The target is a protein of the nitroreductase/quinone reductase family from Streptomyces, and the sequence used here may be one domain of it. Both the complexes and the binding outcomes described below were computed by modelling target and binder together; nothing was measured.

Target sequence: MLLTYTGRKSGRRITIPVGYFDWEPGTVLASTFAHSTWIPNLRTGPTGRLRIRGRDYEAVPTVIEDHTAITELLGVFADRKSPREAKMVGLPGDRKPTPEELHEAGAPRRFVLFQLQT

The binder is a nanobody, numbered here sequentially along its chain. The variants are told in order, each compared with the incumbent, meaning the best design up to that point. The first incumbent was the starting design.

Starting binder sequence: QVQLVESGGGSVQAGGSLRLSCAASGNDIDEYMMGWFRQAPGKEREGVAALVPGYGITYYADSVKGRFTVSLDNAKNTVYLQMNSLKPEDTALYYCAAGILWDGESWGYPEQYQYWGQGTQVTVSA

Structure prediction before any mutation:
Amino acid sequence: MLLTYTGRKSGRRITIPVGYFDWEPGTVLASTFAHSTWIPNLRTGPTGRLRIRGRDYEAVPTVIEDHTAITELLGVFADRKSPREAKMVGLPGDRKPTPEELHEAGAPRRFVLFQLQT
Amino acid sequence: QVQLVESGGGSVQAGGSLRLSCAASGNDIDEYMMGWFRQAPGKEREGVAALVPGYGITYYADSVKGRFTVSLDNAKNTVYLQMNSLKPEDTALYYCAAGILWDGESWGYPEQYQYWGQGTQVTVSA
């Protein structure tokens, strides 16, 4: 998907390509790295704009960066998603991950849940 | 799974041009973010250029912007790096990389990419 956000220092509109997963109806889950520079702009700004499969949405972001919250999210992710999708986030795809594996997979990552507005 | 093989490296005088190729096998490269990295002797590996297929989005390091062009040939499952106006400081081992798109701003970070080639040497003499 394409994410457009306002840079907190420059005030400029910035558009970047971001990977995502379908999550709940009307929501998408994005994963990035802990060193991401665009996540801080979502905490203080208005809604982000998403372009998904040729359609534009206003979206309300929820940043998930607390390590306990990330570990819990990855537990739910492993239960809901395919083995291939689990491997994409650093989890075993062929069995239930251990608590230590959930923690390790989450340590380098940050997540953003986008609620799409129509 | 994707396997990557770089080619097109060599020696050239300053001001010259080279075209690097990265042939992919296994999966279609249009499912991946594609990157070029380089490592000069005694230096850390650095991002040079990247391409996100499907969006037509490209990224370049400031040091190569306007001189290097990354492009894609889907029919050949190949990524190219056209290097013009080469300088001695461009001398390095050049790597092709592929990764599932997480974050386009991370284009220059190795952790964005899961698959790597063995590299091709580029040497630019004064």
């Amino acid at each position: 998907m394409l994410l457009t956000y306002t840079g907190r220092k420059s005030g400029r509109r910035i558009t970047i390509p971001v990977g995502y997963f379908d999550w709940e109806p009307g929501t998408v889950l994005a994963s990035t790295f802990a060193h991401s520079t665009w996540i801080p702009n979502l905490r203080t700004g208005p809604t982000g704009r998403l372009r998904i499969r040729g359609r534009d949405y206003e979206a309300v972001p929820t940043v998930i960066e607390d390590h306990t919250a990330i570990t819990e999210l990855l537990g739910v992710f492993a239960d809901r998603k395919s083995p291939r999708e689990a491997k994409m986030v650093g989890l075993p795809g062929d069995r239930k991950p251990t608590p230590e594996e959930l923690h390790e997979a989450g340590a380098p990552r940050r997540f953003v849940l986008f609620q799409l507005q129509t | 799974q994707v396997q990557l093989v770089e080619s097109g490296g060599g020696s050239v005088q300053a001001g010259g041009s080279l075209r690097l190729s990265c042939a992919a096998s296994g999966n279609d490269i249009d499912e991946y973010m594609m990157g070029w990295f380089r490592q000069a002797p005694g230096k850390e590996r650095e991002g040079v250029a990247a391409l996100v297929p499907g969006y037509g989005i490209t990224y370049y390091a400031d040091s190569v912007k306007g001189r290097f062009t990354v492009s894609l040939d889907n029919a050949k499952n190949t990524v190219y790096l056209q290097m013009n106006s080469l300088k001695p400081e461009d001398t390095a081992l050049y790597y092709c990389a592929a990764g599932i798109l997480w974050d386009g701003e991370s284009w220059g970070y190795p952790e964005q990419y899961q698959y790597w080639g063995q590299g091709t040497q580029v040497t630019v003499s004064a």

The modelled site on the target was largely hydrophobic, with P17, V18, F21, F33, M88 and V89 exposed to the binder, and polar or charged groups such as T32, T37 and R109 among them. The binder met it mostly through CDR3. There, W102 lay against F21, F33, M88 and V89, D103 hydrogen-bonded to T32 and W38, and E105 hydrogen-bonded to Y5 and T37. From CDR2, Y55 reached M1 and L2 at the start of the target chain, while V52 and I57 touched P17.

The first variant carried four mutations: Y55L in CDR2 and D103I, G104W and E111M in CDR3. Predicted effect on target engagement: severely reduced relative to the incumbent, which stayed in place. Y55 had hydrogen-bonded to the backbone of the target's M1, D103 to T32 and W38, and G104 had paired backbone to backbone with P17, while E111 lay against F33. The variant's modelled placement was too uncertain to show what replaced these contacts. One plausible reason is that D103I put a greasy side chain where a charged one had been hydrogen-bonding, but the four mutations cannot be separated.

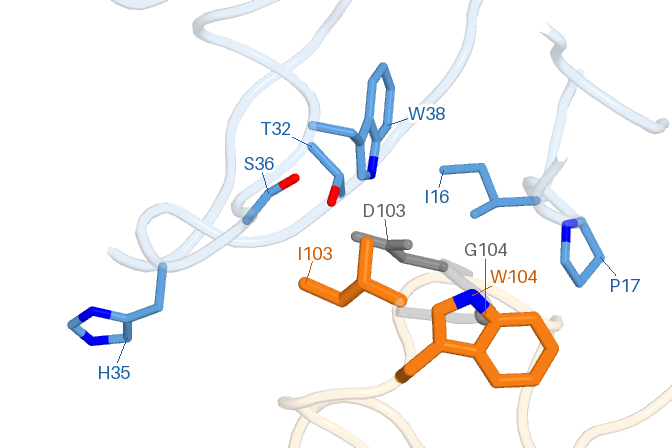
Close-up of D103I and G104W near the target's I16, P17, T32 and W38, with the old side chains in gray, the new ones in orange and the target's residues in blue. Each close-up shows one of several predicted models, with close polar atoms joined by dashes; only those that persist from model to model count as bonds in the text.

The next variant paired W102Y with G104F, both in CDR3. It appeared, in the predictions, to impair binding to the target badly, and the incumbent was kept. W102 had covered the target's F21, S31, F33, M88, V89 and R109, and its backbone had bonded with that of G19. G104, with no side chain at all, had paired its backbone with P17. The new pose was not reliable enough to read. A bulky phenylalanine may have crowded the glycine's place, though this pair alone cannot say which mutation did the harm.

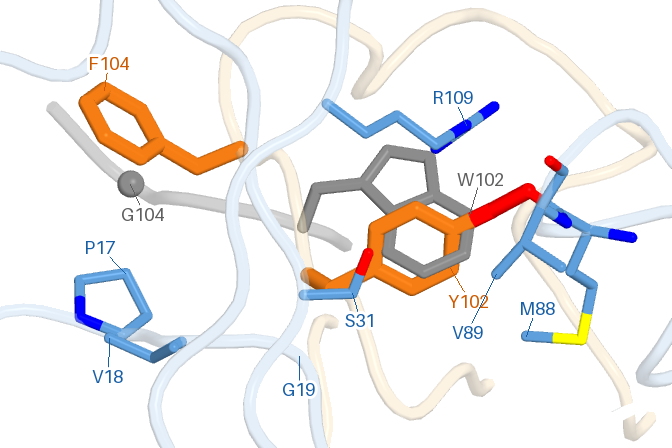
Close-up of W102Y and G104F near the target's P17, G19, M88, V89 and R109.

Then came W102L on its own. With this mutation, the binder was predicted to bind the target more avidly, and L102 entered the incumbent. The contacts do not explain the gain. The tryptophan's broad contact with F21, S31, F33, M88, V89 and R109 disappeared, and only the backbone hydrogen bond with G19 remained at this position. Nearby, I100 gained contact with the target's R84 and L101 with G19, which seems small compensation. The lesson is that a large contact area does not guarantee a favorable prediction.

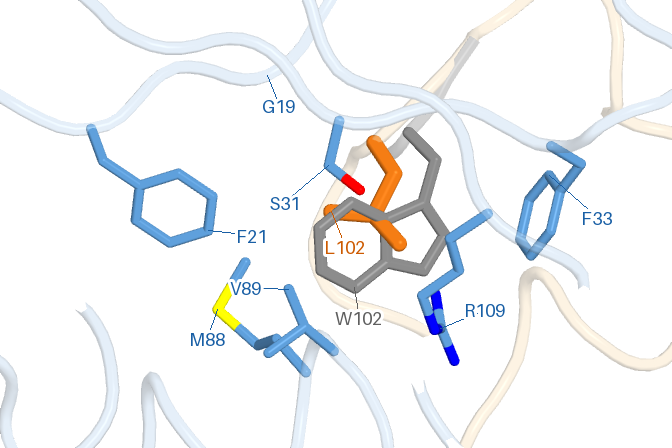
Close-up of W102L near the target's G19, F21, F33, M88, V89 and R109.

The following variant combined I100L, L102Y, S106L and E111L, all in CDR3. It was predicted to bind the target more tightly than the incumbent, and all four mutations were carried forward. Y102 kept the backbone bond with G19 and added side-chain contact with P17, V18 and G19. L106 gave up the serine's hydrogen bond to H35 but lay against both F33 and H35, and L111 touched F33 and P108. L100 still met M88. A salt bridge between the binder's E31 and the target's R84 was lost, while Y32 gained a hydrogen bond to R84. More hydrophobic surface facing F33 may have helped, but the four mutations share the credit. Since tyrosine at 102 was acceptable here, suspicion for the earlier W102Y and G104F failure shifts toward G104F, without proof.

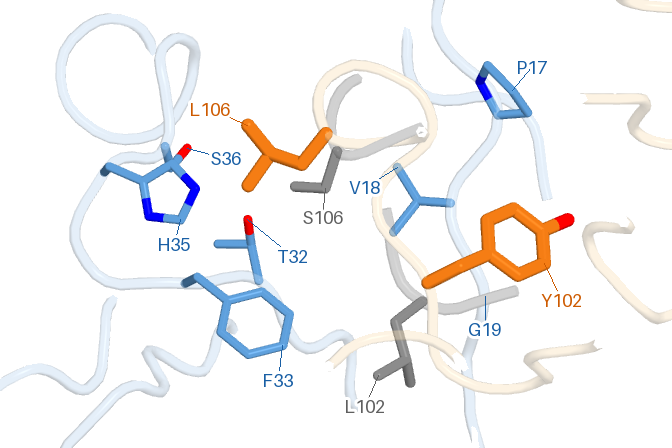
Close-up of L102Y and S106L near the target's P17, V18, G19, F33 and H35.

Another four-part variant held Y55V in CDR2 with D103S, G104L and Y109N in CDR3. Checked in silico, it looked like a serious binder downgrade, and the incumbent stood. Y55 had bonded to the backbone of M1 and touched L2, D103 had held T32 and W38, G104 had paired with P17, and Y109 had rested on F33 and H35. No dependable pose emerged for the replacements. Serine is polar but lacks aspartate's charge, which may have weakened the hold on T32 and W38; the other three mutations could equally be to blame.

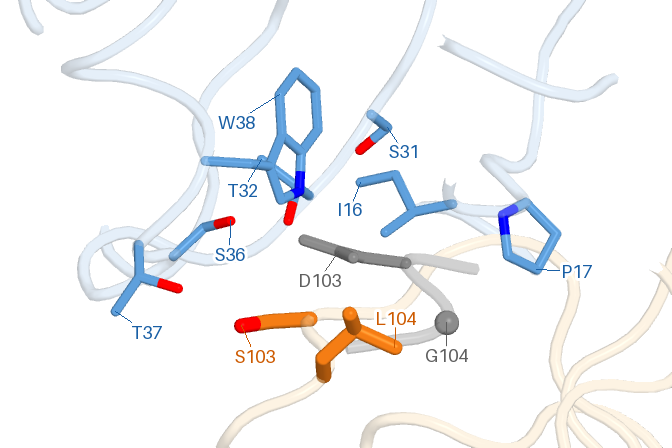
Close-up of D103S and G104L near the target's P17, T32, T37 and W38.

E31K in CDR1, V52F in CDR2, and L100Q and L106N in CDR3 were introduced together next. Predicted effect on target engagement: plainly reduced relative to the incumbent, which was retained. Residue 31 had no steady contact with the target before or after, F52 still met P17, and Q100 still met M88. N106 kept contact with F33 and hydrogen-bonded to H35 and S36. Elsewhere, Y32 lost its bond to R84 and E105 its bond to Y5. Polar groups at 100 and 106 may suit the hydrophobic M88 and F33 poorly, even with new hydrogen bonds, but no single mutation can be blamed.

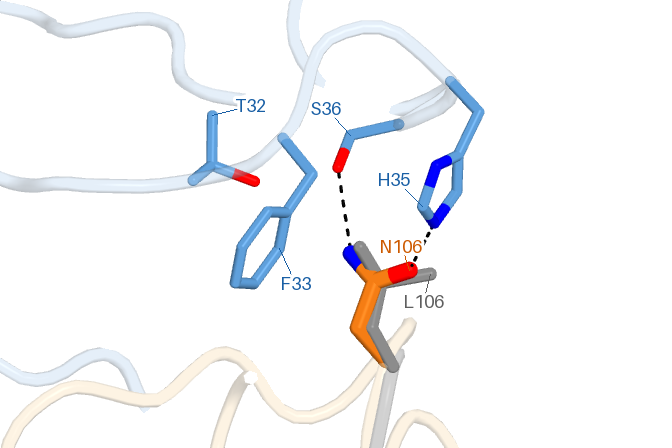
Close-up of L106N near the target's T32, F33, H35 and S36.

E31D, a lone mutation in CDR1, was the next variant. It appeared to have no effect on predicted binding to the target, and the incumbent kept E31. Neither glutamate nor the shorter aspartate made a steady contact with the target, and both carry the same negative charge, so a neutral result is unsurprising.

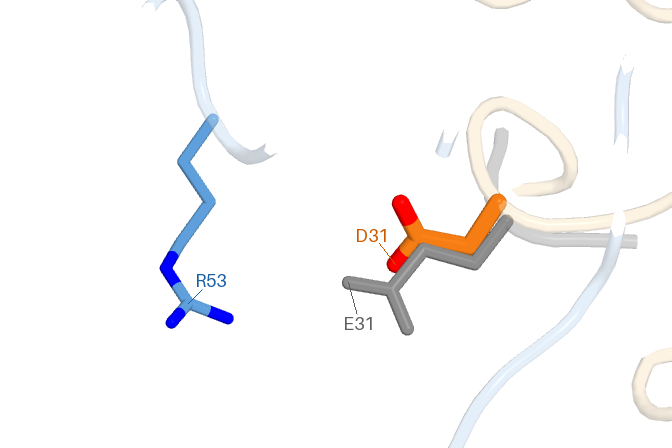
Close-up of E31D near the target's R53.

L101F and Q114Y, both in CDR3, followed as a pair. With them, the binder was predicted to bind the target more avidly, and both joined the incumbent. L101 had touched only F21 and S31. F101 was surrounded by the target's G19, Y20, F21, L29, A30, S31, F77, V89 and F111, a mostly hydrophobic pocket that should suit a large aromatic ring. Q114 had hydrogen-bonded to the backbone of M88; Y114 instead lay against K87 and M88. The contacts point to F101 as the likelier source of the gain, though the pair was not split here.

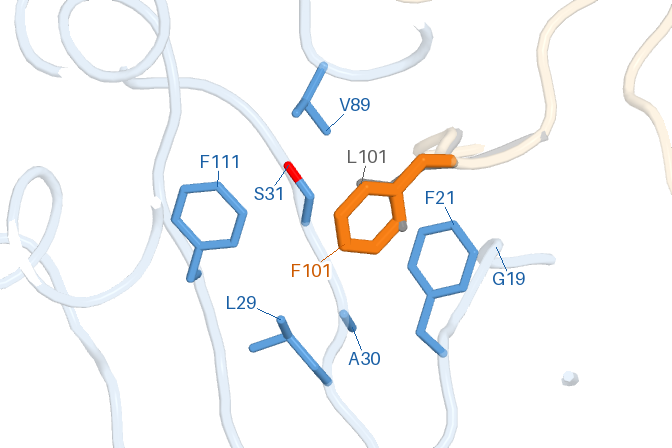
Close-up of L101F near the target's F21, L29, A30, V89 and F111.

Next, Y55F in CDR2 was joined with D103Y in CDR3. This variant was predicted to bind the target far less tightly than the incumbent, which remained. Phenylalanine lacks the hydroxyl with which Y55 had bonded to the backbone of M1, and tyrosine lacks the charge of D103, which had bonded to T32 and W38. The modelled pose was too doubtful to show the new contacts. Loss of those polar interactions is a reasonable suspicion, but the two mutations were not told apart.

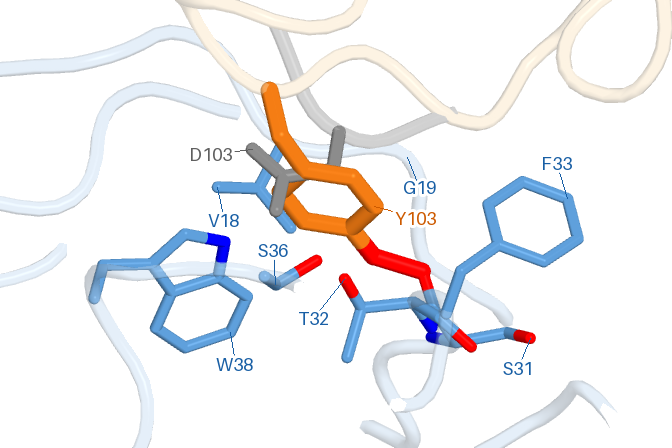
Close-up of D103Y near the target's G19, T32, F33, S36 and W38.

Y114T was then made alone in CDR3. Checked in silico, it looked like a wash, and the incumbent kept Y114. The small threonine had only faint contact with K87 and M88, where tyrosine had lain against both. Y55 gained contact with P17, and L100 lost contact with F21. The contact made by Y114 therefore seems to matter little to the prediction, which lends some support to F101 as the main source of the earlier gain.

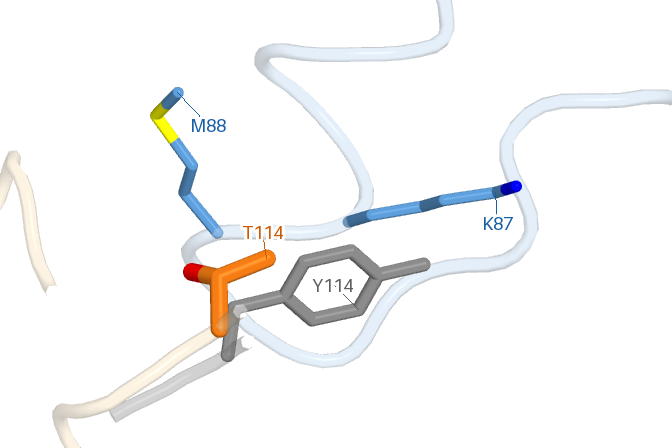
Close-up of Y114T near the target's K87 and M88.

Y102K and E105R, two CDR3 mutations, came together in the next variant. Predicted effect on target engagement: drastically reduced relative to the incumbent, which was left unchanged. Y102 had rested on P17, V18 and G19, and E105 had hydrogen-bonded to Y5 and T37 while touching I16. No pose could be trusted for the replacements. E105R reversed the charge at a position that had been bonding through an acid, a likely problem, though Y102K may have contributed.

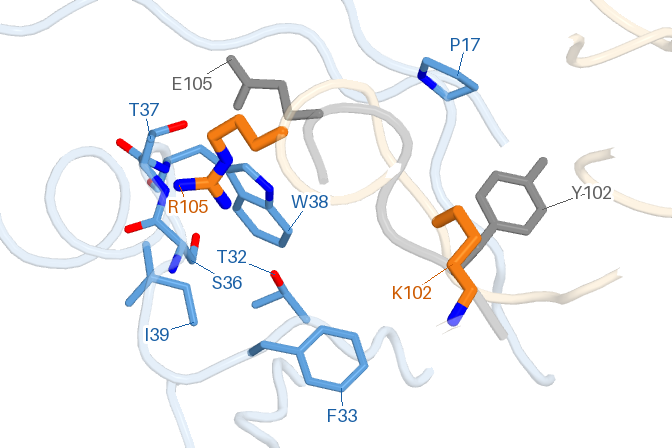
Close-up of Y102K and E105R, laid onto the earlier design's pose, near the target's P17, F33, T37 and W38.

Y55L in CDR2 was tested by itself. It appeared to impair predicted binding to the target, plainly but not drastically, and Y55 stayed. L55 still touched L2 and now met P17, but the contact with M1, including the hydrogen bond to its backbone, was gone. Leucine cannot form that side-chain bond, which probably accounts for at least part of the loss.

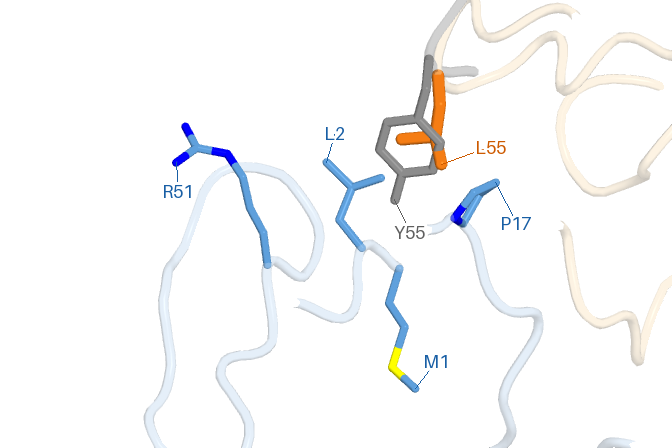
Close-up of Y55L near the target's M1, L2, P17 and R51.

The variant after that placed Y32E in CDR1 alongside E105Y in CDR3. With these mutations, the binder was predicted to bind the target far less avidly, and the incumbent held. E32 exchanged the tyrosine's hydrogen bond with R84 for a salt bridge, apparently a fair trade. Y105 still touched I16 but lost the hydrogen bonds to Y5 and T37. Removing the acid at 105 is the more likely cause, although the pair was never separated.

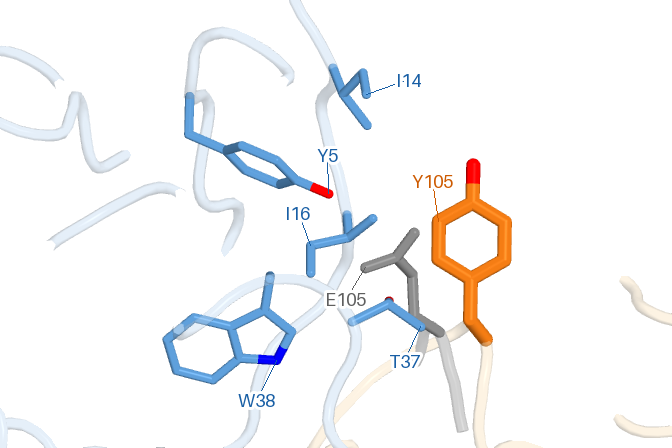
Close-up of E105Y near the target's Y5, I16, T37 and W38.

D103E stood alone in the next CDR3 variant. It was predicted to bind the target far less tightly than the incumbent, so D103 was kept. Aspartate had hydrogen-bonded to T32 and W38 and touched both. Glutamate has the same charge but a longer side chain, so length is the probable difficulty, though the pose was too unsure to show how. Here the large loss belongs to a single mutation.

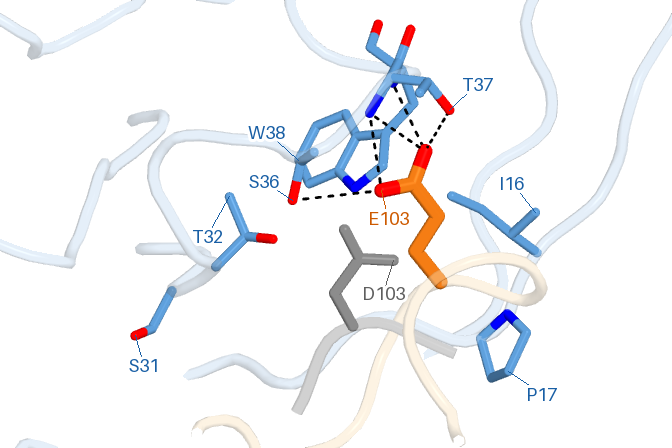
Close-up of D103E near the target's I16, P17, T32, T37 and W38.

L111V, also a single CDR3 mutation, came next. Checked in silico, it looked like a wash, and the incumbent retained L111. Valine met the same F33 and P108 as leucine had, and the backbone of F101 gained a hydrogen bond to R109. Both side chains are hydrophobic, which fits the even result.

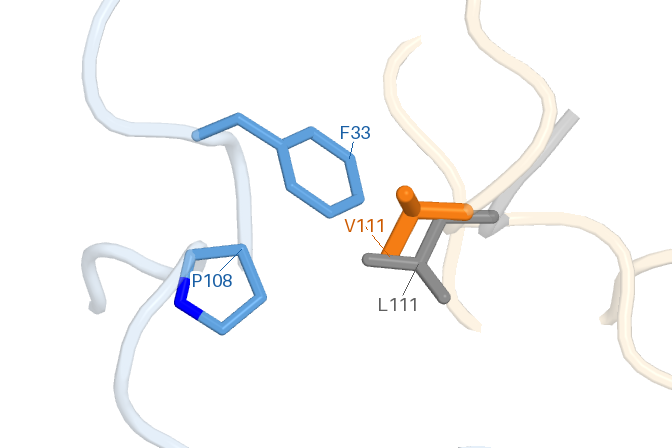
Close-up of L111V near the target's F33 and P108.

E105D and Y114D were then combined in CDR3. Predicted effect on target engagement: comparable to the incumbent, which stayed as it was. D105 kept the hydrogen bond to T37 and the contact with I16, lost the bond to Y5, and gained contact with W38. D114 still touched M88 but not K87, and Y32 lost its bond to R84. Keeping an acid at 105 may be what preserved the prediction.

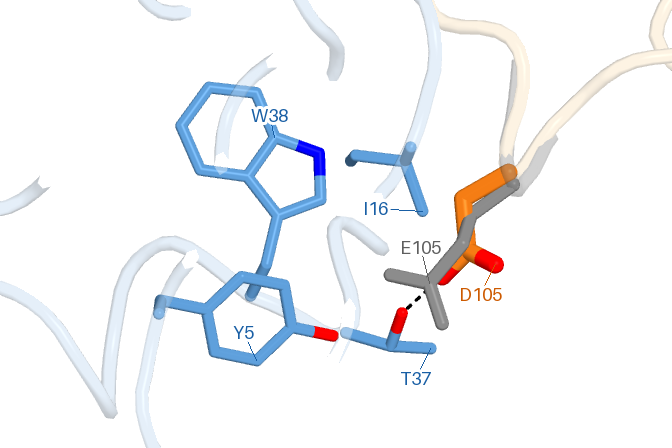
Close-up of E105D near the target's Y5, I16, T37 and W38.

Another variant joined Y55R in CDR2 with E105D, Y114W and Y115K in CDR3. It appeared to impair predicted binding to the target severely, and none of the four was adopted. Y55 had bonded to the backbone of M1 and touched L2, while Y115 had only glancing contact with R84 and M88. The new placement was unreliable. E105D had just proved tolerable in the predictions, so suspicion falls on the others; Y115K, for one, brought a positive charge toward R84.

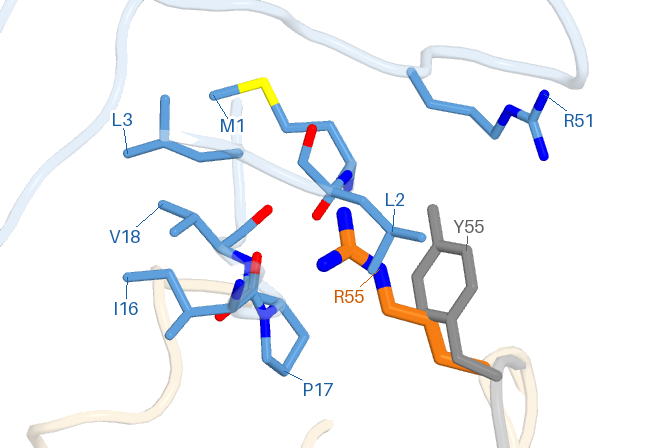
Close-up of Y55R, laid onto the earlier design's pose, near the target's M1, L2, P17 and R51.

F101N and L106D, both in CDR3, formed the next variant. With them, the binder was predicted to bind the target far less avidly, and the incumbent was unchanged. N101 gave up the whole pocket around F21, L29, F77, V89 and F111 and touched only M88. D106 hydrogen-bonded to H35 but no longer met F33. Polar side chains probably suit these hydrophobic surroundings badly, though the shares of the two mutations are unknown.

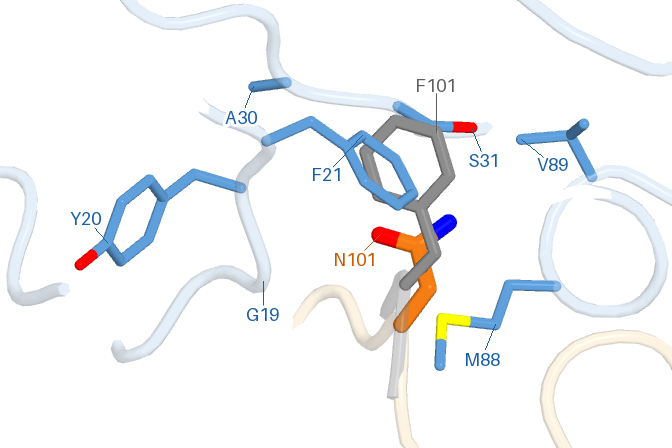
Close-up of F101N near the target's Y20, F21, A30, M88 and V89.

The overall best was therefore the design that had taken up L101F and Q114Y. Relative to the starting binder it carried I100L, L101F, W102Y, S106L, E111L and Q114Y, and it was predicted to bind far better than that start, with a confidently modelled interface.

Best binder sequence: QVQLVESGGGSVQAGGSLRLSCAASGNDIDEYMMGWFRQAPGKEREGVAALVPGYGITYYADSVKGRFTVSLDNAKNTVYLQMNSLKPEDTALYYCAAGLFYDGELWGYPLQYYYWGQGTQVTVSA

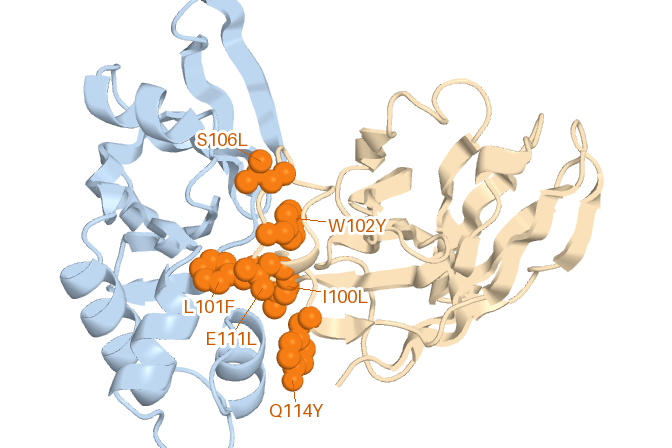
The whole final complex, with the target in pale blue, the binder in pale orange and the side chains that differ from the start as orange spheres.

What the predictions favor for this target is a CDR3 that fills its hydrophobic surfaces while keeping a few exact polar contacts. The firmest lesson concerns position 103: aspartate holding T32 and W38 should stay, since even glutamate was predicted to be far worse. At 55, tyrosine is favored for its contacts with M1 and L2, and leucine alone brought a plain predicted loss.

Other lessons carry more doubt, because mutations came together. Position 101 seems to want a large aromatic side chain for the pocket lined by F21, L29, F77, V89 and F111, and asparagine there is best avoided. Position 105 seems to want an acid near Y5 and T37; aspartate did as well as glutamate, while variants with tyrosine or arginine fared far worse. Glycine at 104 is the safe choice beside P17, since every variant that replaced it was predicted to do badly. Hydrophobic side chains look suitable at 106 and 111, facing F33, with leucine and valine equivalent at 111. Tyrosine served well at 102, although the gain from W102L remains unexplained. Positions 31 and 114 appear more forgiving, at least to the small changes at 31 and to threonine at 114, and so offer less to gain.